# Editing a minibinder against an Abi-like protein

The target was an Abi-like protein from Bacteroidales, possibly a single domain of it: MTKTATTIDEQIDLLKERGLTIQDEHKAREILLDIGYYRLGFYLFPFEKSFPNLSNRTHDYFPGATFEDAVNLYYFDFDLRLLLLRYLTRIEIAFCTALVYNLSNKYNSNSGYSENS

The starting binder had 67 residues and three helices: MYPLYLFLLSIMKKDGKSLKEVPIEIVKILAKFADVEDTEALEEVKKIASKHEEGVEALDIAVKRNN

The predicted pose of the binder on its target:
């Protein structure tokens, strides 16, 4: 049975054993503590030899794969997600506004609409 | 839960577009429905892509390796 890494140092050792290059280990420890090994694993996936097979990941990395590439991908994904969330919120508001406007115009022939949004 | 980049890859494979293009197109679609100017949306995506250029390029290389 393969041991599961539980400490930050064990996680780093396991990644290196699997062939991942870690250019700045001090920073890598900070990032692992902040993001979490499990979550970062989703962003290591493209650099695994088993990629793109998600259901049968081998966790062996291609030569030249770096920890820093996965971290950069994580932050790209994070920033893009925030941007999309901002737009989705505006869409939600616009939809609700349009719904209220159209319903009030349908039912507001007697006047009295003004406060429902 | 699922990384957004996996969703982007499914679109990229279907349309043959590069990773640099797909986020722009998705953002433009959402921006249209959000009543956001196309130039504003493009600028935001370019900032994000530029900020994380190494990660975006590394993913692009990984994708091409498996094609």
């Amino acid at each position: 049975m393969t041991k599961t890494a539980t400490t930050i140092d064990e996680q780093i050792d396991l990644l290196k054993e699997r062939g991942l290059t870690i250019q700045d280990e001090h920073k890598a420890r900070e990032i692992l503590l902040d993001i979490g090994y499990y979550r970062l694993g989703f962003y290591l996936f493209p650099f695994e030899k088993s990629f793109p097979n998600l259901s049968n990941r081998t966790h062996d990395y291609f030569p030249g794969a770096t920890f820093e590439d996965a971290v950069n991908l994580y932050y790209f994904d994070f920033d893009l997600r925030l941007l999309l969330l901002r737009y989705l919120t505006r869409i939600e508001i616009a939809f609700c506004t349009a719904l209220v406007y159209n319903l009030s115009n349908k039912y507001n022939s007697n006047s009295g609409y003004s406060e429902n949004s | 839960m699922y990384p957004l980049y996996l969703f982007l890859l499914s679109i990229m494979k279907k349309d043959g577009k590069s990773l640099k293009e797909v986020p722009i197109e998705i953002v433009k679609i959402l921006a249209k429905f959000a009543d956001v100017e196309d130039t504003e949306a493009l600028e935001e995506v370019k900032k994000i892509a530029s900020k994380h250029e190494e990660g975006v390029e590394a993913l692009d290389i990984a994708v091409k390796r498996n094609n």

The site was mostly helical. Target Phe76, Leu80, Leu83, Leu84, Tyr87 and Ile91 formed a hydrophobic strip, and Phe42, Tyr43, Pro46, Phe47 and Phe51 a ring-rich patch. The target also presented acidic groups at Glu68, Asp69, Asp77 and Asp79.

All structures and binding outcomes here were computed, not measured. Each design was made from the best one so far, called the parent, and only improvements were carried forward.

## 1. Positions 9, 40 and 63

Leu9 to Tyr, Glu40 to Arg and Val63 to Leu on the binder left predicted binding flat. Tyr9 and Leu63 still touched target Phe51, and Tyr9 also reached target Pro52. Arg40 put a positive charge near target Arg86, perhaps cancelling any gain.

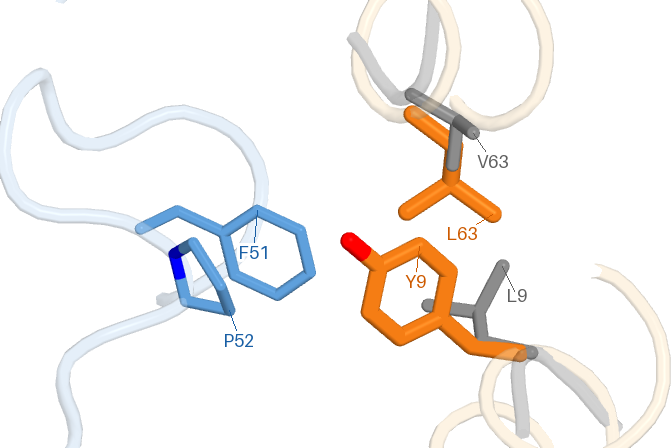
Leu9 to Tyr and Val63 to Leu by target Phe51 and Pro52, with old side chains gray, new ones orange and target residues blue. Here and below, any dashes link polar atoms that lie close in one sampled model; the discussion ignores those that don't recur across predictions.

## 2. Position 8

Leu8 to Met against the parent was a predicted tie. The flexible methionine settled against target Leu80, which leucine had only grazed, but the added contact brought no clear benefit.

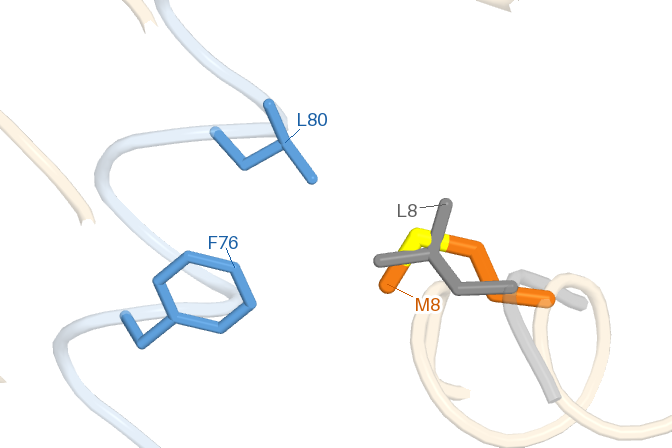
Leu8 to Met by target Phe76 and Leu80.

## 3. Positions 2, 4 and 27

Next came Tyr2 to Phe, Leu4 to Tyr and Val27 to Thr. They hurt predicted binding. Position 2 changed little, but Tyr4 lost leucine's contact with target Arg81, and the more polar Thr27 let go of target Leu83 and Tyr87. Either loss could have mattered.

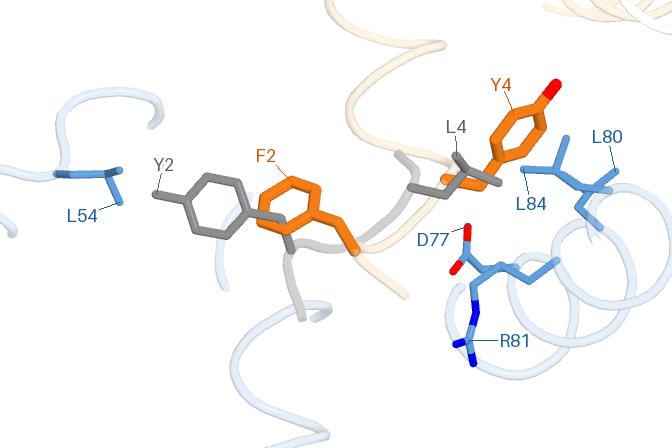
Leu4 to Tyr and Tyr2 to Phe by target Asp77, Leu80, Arg81 and Leu84.

## 4. Position 37

With Glu37 to Asp, binding was expected to be stronger than the parent's, and the edit was kept. Neither side chain made a lasting target contact from this binder loop, so the contacts did not explain the gain.

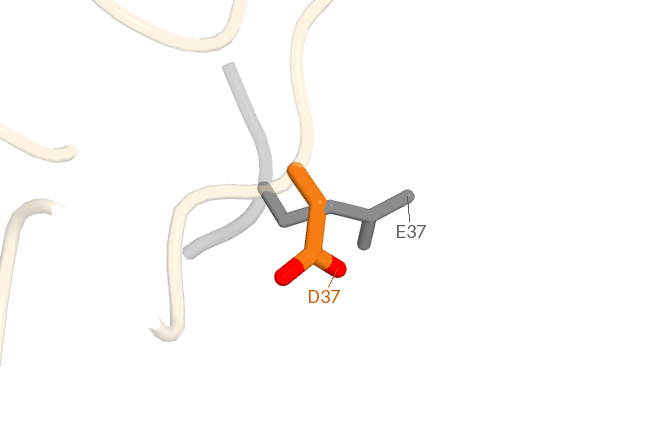
Glu37 to Asp, with no target residue near enough to draw.

## 5. Position 58

Ala58 to Phe on the binder sent predicted binding down. Alanine, in the third helix, had fitted against target Phe47 and Asp69. The ring kept the first but traded the second for target Ala65, suggesting that it was too bulky for the same spot.

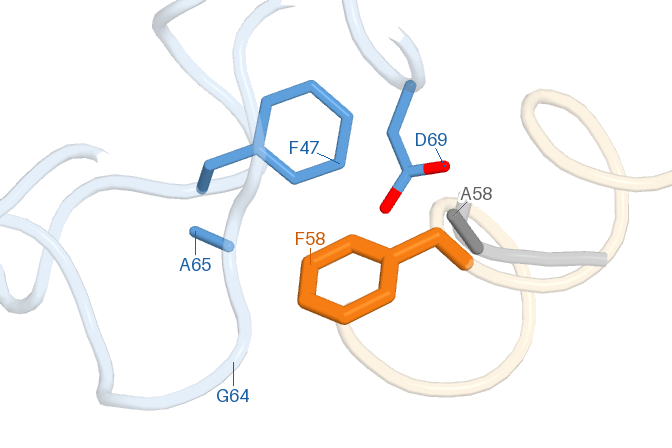
Ala58 to Phe by target Phe47, Ala65 and Asp69.

## 6. Positions 34 and 55

Ala34 to Leu with Gly55 to Met left the predicted advantage with the parent. Leu34 added target Tyr87 and Arg90, while Met55 pressed on target Asn72, Leu73 and Phe76, where glycine had made little contact. Binder Leu30, Val36 and Ala58 each lost a partner, so the added bulk may have displaced them.

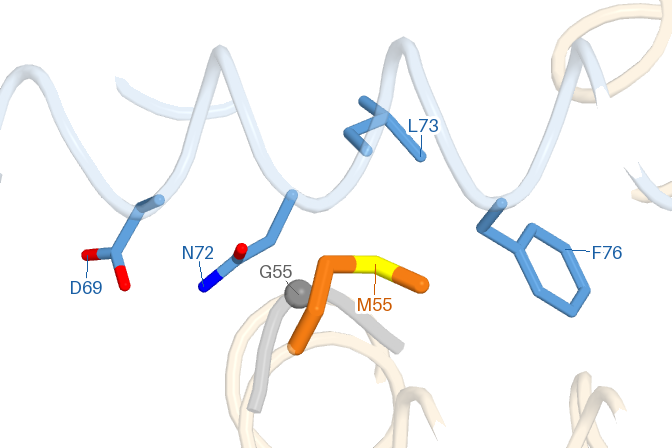
Gly55 to Met by target Asn72, Leu73 and Phe76.

## 7. Position 59

Consider Leu59 to Gln. It hurt predicted binding badly. Leucine had rested on target Pro46 and Leu73, and with glutamine the binder could not be placed reliably. A polar amide probably suited this greasy spot poorly, since burying one is costly without hydrogen-bond partners.

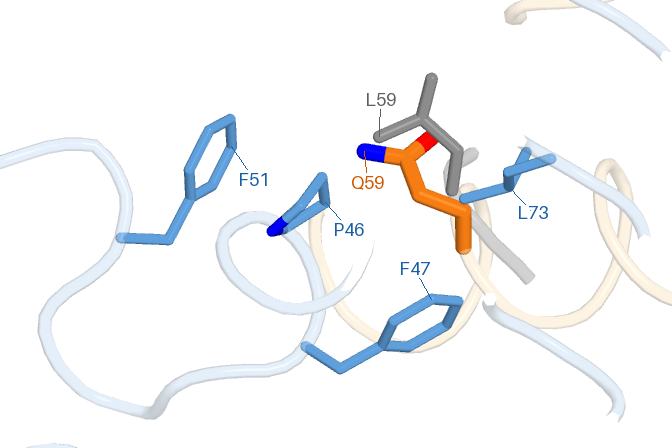
Leu59 to Gln by target Pro46 and Leu73.

## 8. Positions 3, 19 and 62

For Pro3 to Leu, Leu19 to Gln and Ala62 to Met, expected binding was weaker than the parent's. Position 3 left target Phe42 and Tyr43, position 19 left target Phe76, and Met62 stayed on target Pro46. The lost packing against aromatic rings was a plausible cause.

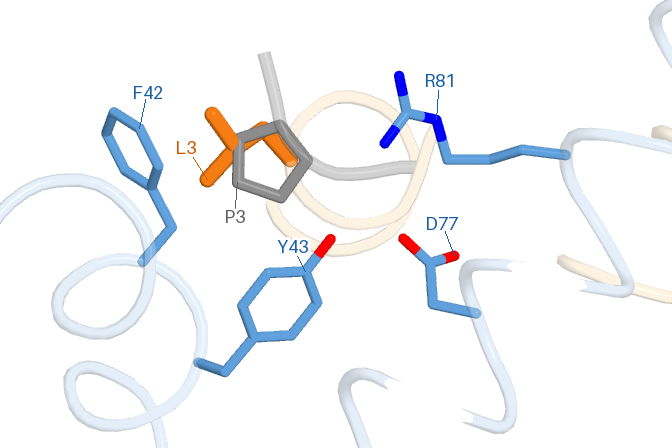
Pro3 to Leu by target Phe42 and Tyr43.

## 9. Position 4

Leu4 to Val in the binder's first helix lowered predicted binding. The backbone hydrogen bond to target Asp77 survived, but the shorter side chain exchanged target Leu80 for Leu84. Binder Leu6 and Val63 also lost contacts, suggesting a shift in how the binder sat.

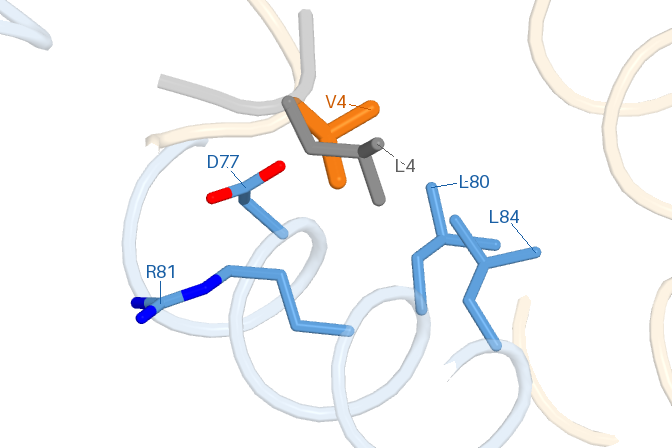
Leu4 to Val by target Asp77, Leu80, Arg81 and Leu84.

## 10. Positions 2 and 54

Tyr2 to Pro with Glu54 to Arg took the predicted advantage over the parent, and both were kept. Position 2 retained its backbone hydrogen bond to target Arg81. Glu54 had hovered by the like-charged target Asp69, whereas Arg54 formed salt bridges with target Glu68 and Asp69 and hydrogen bonds to target Gln23 and Thr66. Charge pairing was an appealing explanation, though neither edit was tested alone.

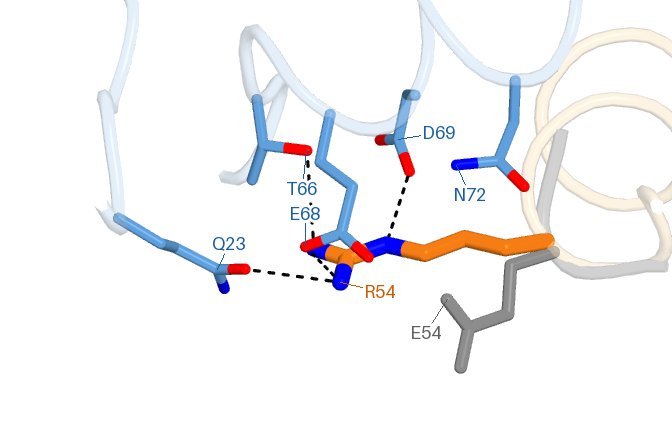
Glu54 to Arg by target Gln23, Thr66, Glu68 and Asp69.

## 11. Positions 30, 31 and 59

Take Leu30 to Val, Ala31 to Trp and Leu59 to Met. They hurt predicted binding severely and left no trustworthy model of the complex. Leu30 had covered target Leu84, Tyr87, Leu88 and Ile91, Ala31 had brushed target Tyr87, and Leu59 had already proved sensitive. No single edit could be blamed.

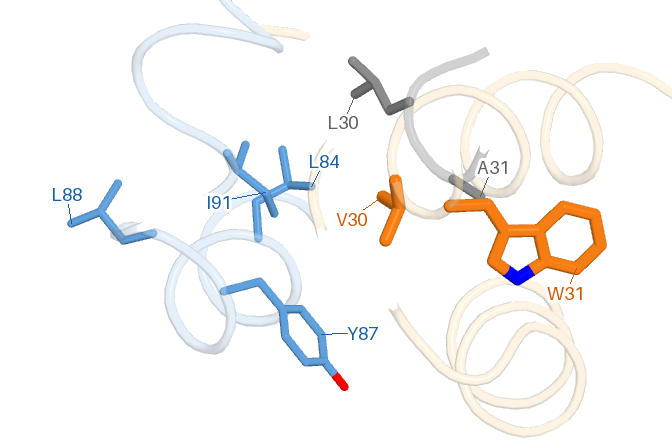
Leu30 to Val and Ala31 to Trp by target Leu84, Tyr87, Leu88 and Ile91.

## 12. Positions 48, 58 and 65

With Ile48 to Val, Ala58 to Ser and Arg65 to Glu, binding was expected to be weaker than the parent's. Val48 swapped target Leu83 for Leu80, and Glu65 lost target Phe62. Ser58 gained a hydrogen bond to target Asp69, apparently too little to compensate.

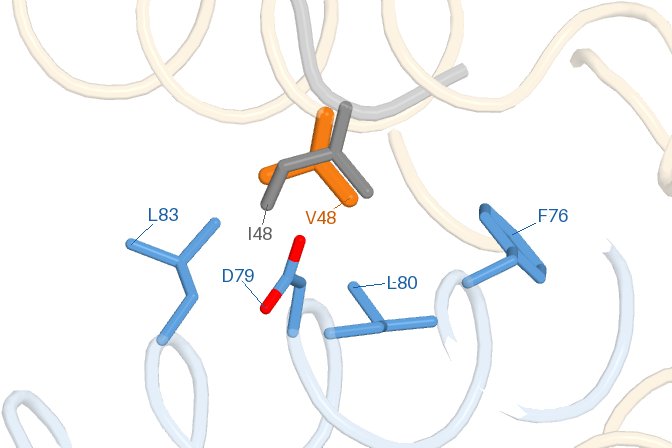
Ile48 to Val by target Phe76, Asp79, Leu80 and Leu83.

## 13. Positions 4, 30 and 66

Leu4 to Val, Leu30 to Tyr and Asn66 to Ser on the binder drove predicted binding far down. Tyr30 lost target Leu88 and Ile91, and Ser66 lost target Pro52. Val4 gained contacts but remained a suspect, having been unfavorable alone. Nearby, binder Pro2 lost its hydrogen bond to target Arg81.

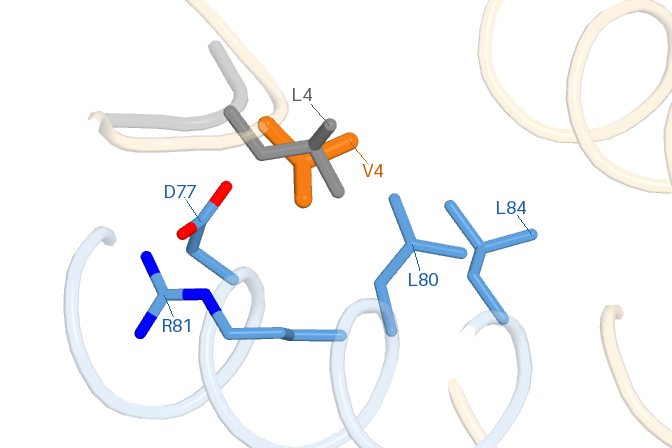
Leu4 to Val by target Asp77, Leu80, Arg81 and Leu84.

## 14. Position 26

Between Ile26 to Thr and the parent, the prediction favored the parent. Isoleucine had reached target Leu84 from the second helix. The smaller, more polar threonine did not, which probably outweighed the contacts gained elsewhere.

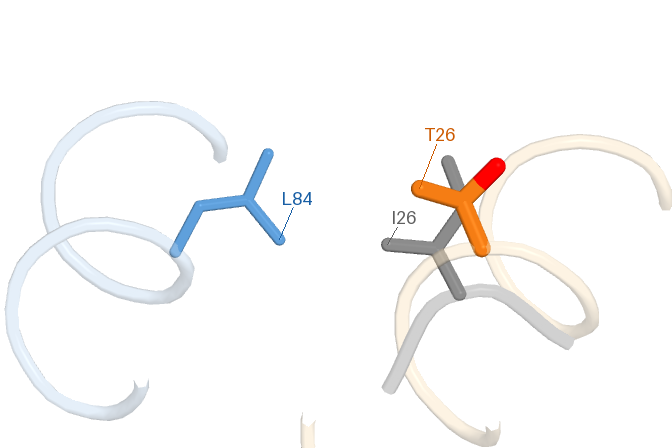
Ile26 to Thr by target Leu84.

## 15. Positions 33, 52 and 54

Next were Phe33 to Ala, His52 to Tyr and Arg54 to Lys. They left predicted binding about the same. Ala33 still touched target Ile91, and Tyr52 added packing against target Asn72 and Asp79, but Lys54 lost arginine's salt bridges and hydrogen bonds. Gains and losses may have balanced.

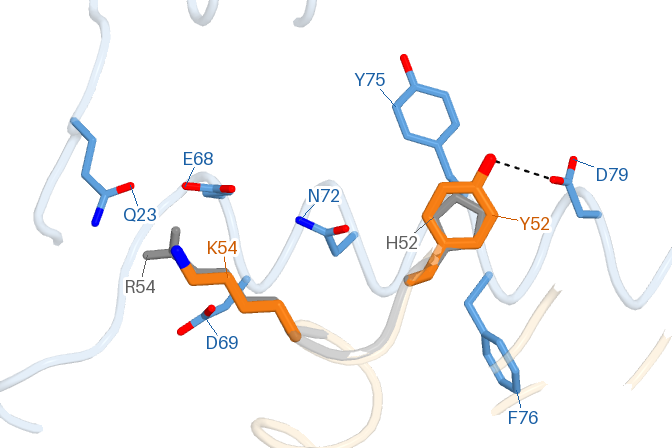
His52 to Tyr and Arg54 to Lys by target Glu68, Asp69, Asn72 and Asp79.

## 16. Position 52

For His52 to Tyr alone, expected binding was stronger than the parent's, and the edit was kept. Like histidine, tyrosine lay against target Tyr75 and Phe76 and hydrogen-bonded to target Asp79. Its larger ring also covered target Asn72 and Asp79, apparently outweighing a salt bridge lost by binder Lys51. This implied that one or both companion edits in design 15 had masked the benefit.

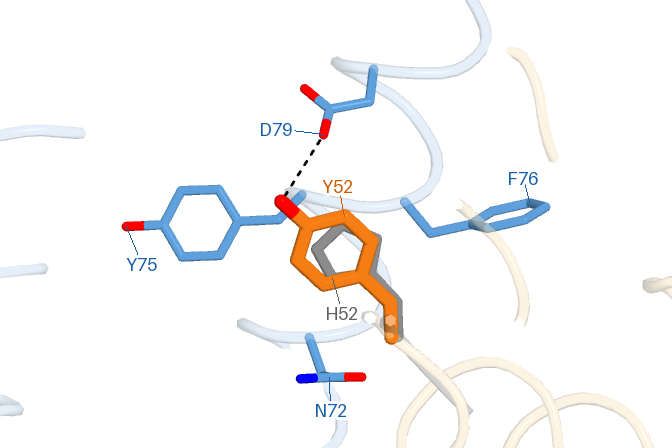
His52 to Tyr by target Asn72, Tyr75, Phe76 and Asp79.

## 17. Positions 23, 30 and 66

Pro23 to Ala, Leu30 to Tyr and Asn66 to Ser on the binder raised predicted binding, and all were kept. They loosened or lost contact with target Leu80, Ile91 and Pro52, respectively. However, binder Val27 gained target Leu83, and binder Ala31 and Ala34 gained target Tyr87, perhaps seating the second helix better. Design 13 had shared two edits and similar gains, so the difference probably lay in its Val4 or its lack of Ala23 or Tyr52.

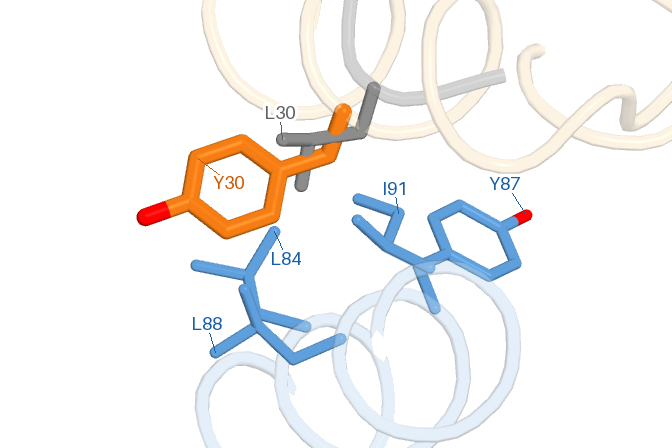
Leu30 to Tyr by target Leu84, Tyr87, Leu88 and Ile91.

## 18. Positions 52 and 54

Tyr52 to Trp with Arg54 to Glu tied with the parent in predicted binding. Tryptophan kept most of tyrosine's contacts, including the hydrogen bond to target Asp79. Glu54 gave up arginine's polar network, so either tryptophan compensated or that network mattered less than it appeared to.

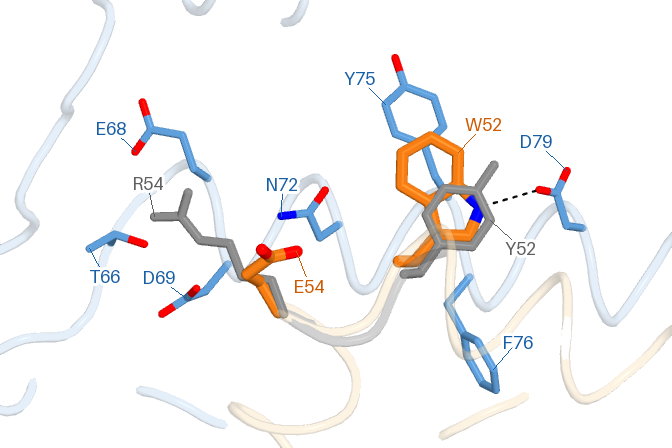
Tyr52 to Trp and Arg54 to Glu by target Asp69, Asn72, Tyr75, Phe76 and Asp79.

## What this target wants from a binder

Design 17 was the best, with predicted binding far better than the start's. It carried Tyr2 to Pro, Pro23 to Ala, Leu30 to Tyr, Glu37 to Asp, His52 to Tyr, Glu54 to Arg and Asn66 to Ser.

Final sequence: MPPLYLFLLSIMKKDGKSLKEVAIEIVKIYAKFADVDDTEALEEVKKIASKYERGVEALDIAVKRSN

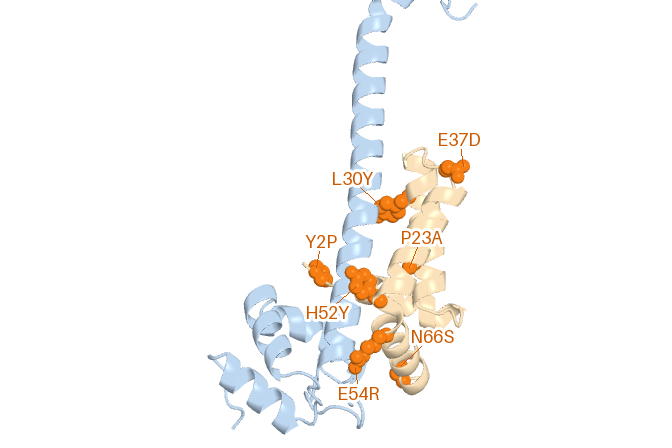
The final complex, with the target pale blue, the binder pale orange and changed side chains as orange spheres.

The predictions favored well-fitted hydrophobic side chains: binder Leu4 on target Leu80 and Arg81, binder Ile26 on target Leu84, and especially binder Leu59 on target Pro46 and Leu73. They also favored a small residue at binder position 58, aspartate at 37 for unclear reasons, and at 52 a large aromatic able to hydrogen-bond to target Asp79. Binder Arg54 complemented the target's acidic patch, though the evidence for it was mixed. Support for binder Pro3, Leu19, Val27, Tyr30 and Ile48 came only from combined edits.

The predictions argued against polar replacements at binder positions 26 and 59, shortening Leu4, and adding bulk at 58 or at 34 and 55 together. Extra contacts alone were a poor guide to predicted binding.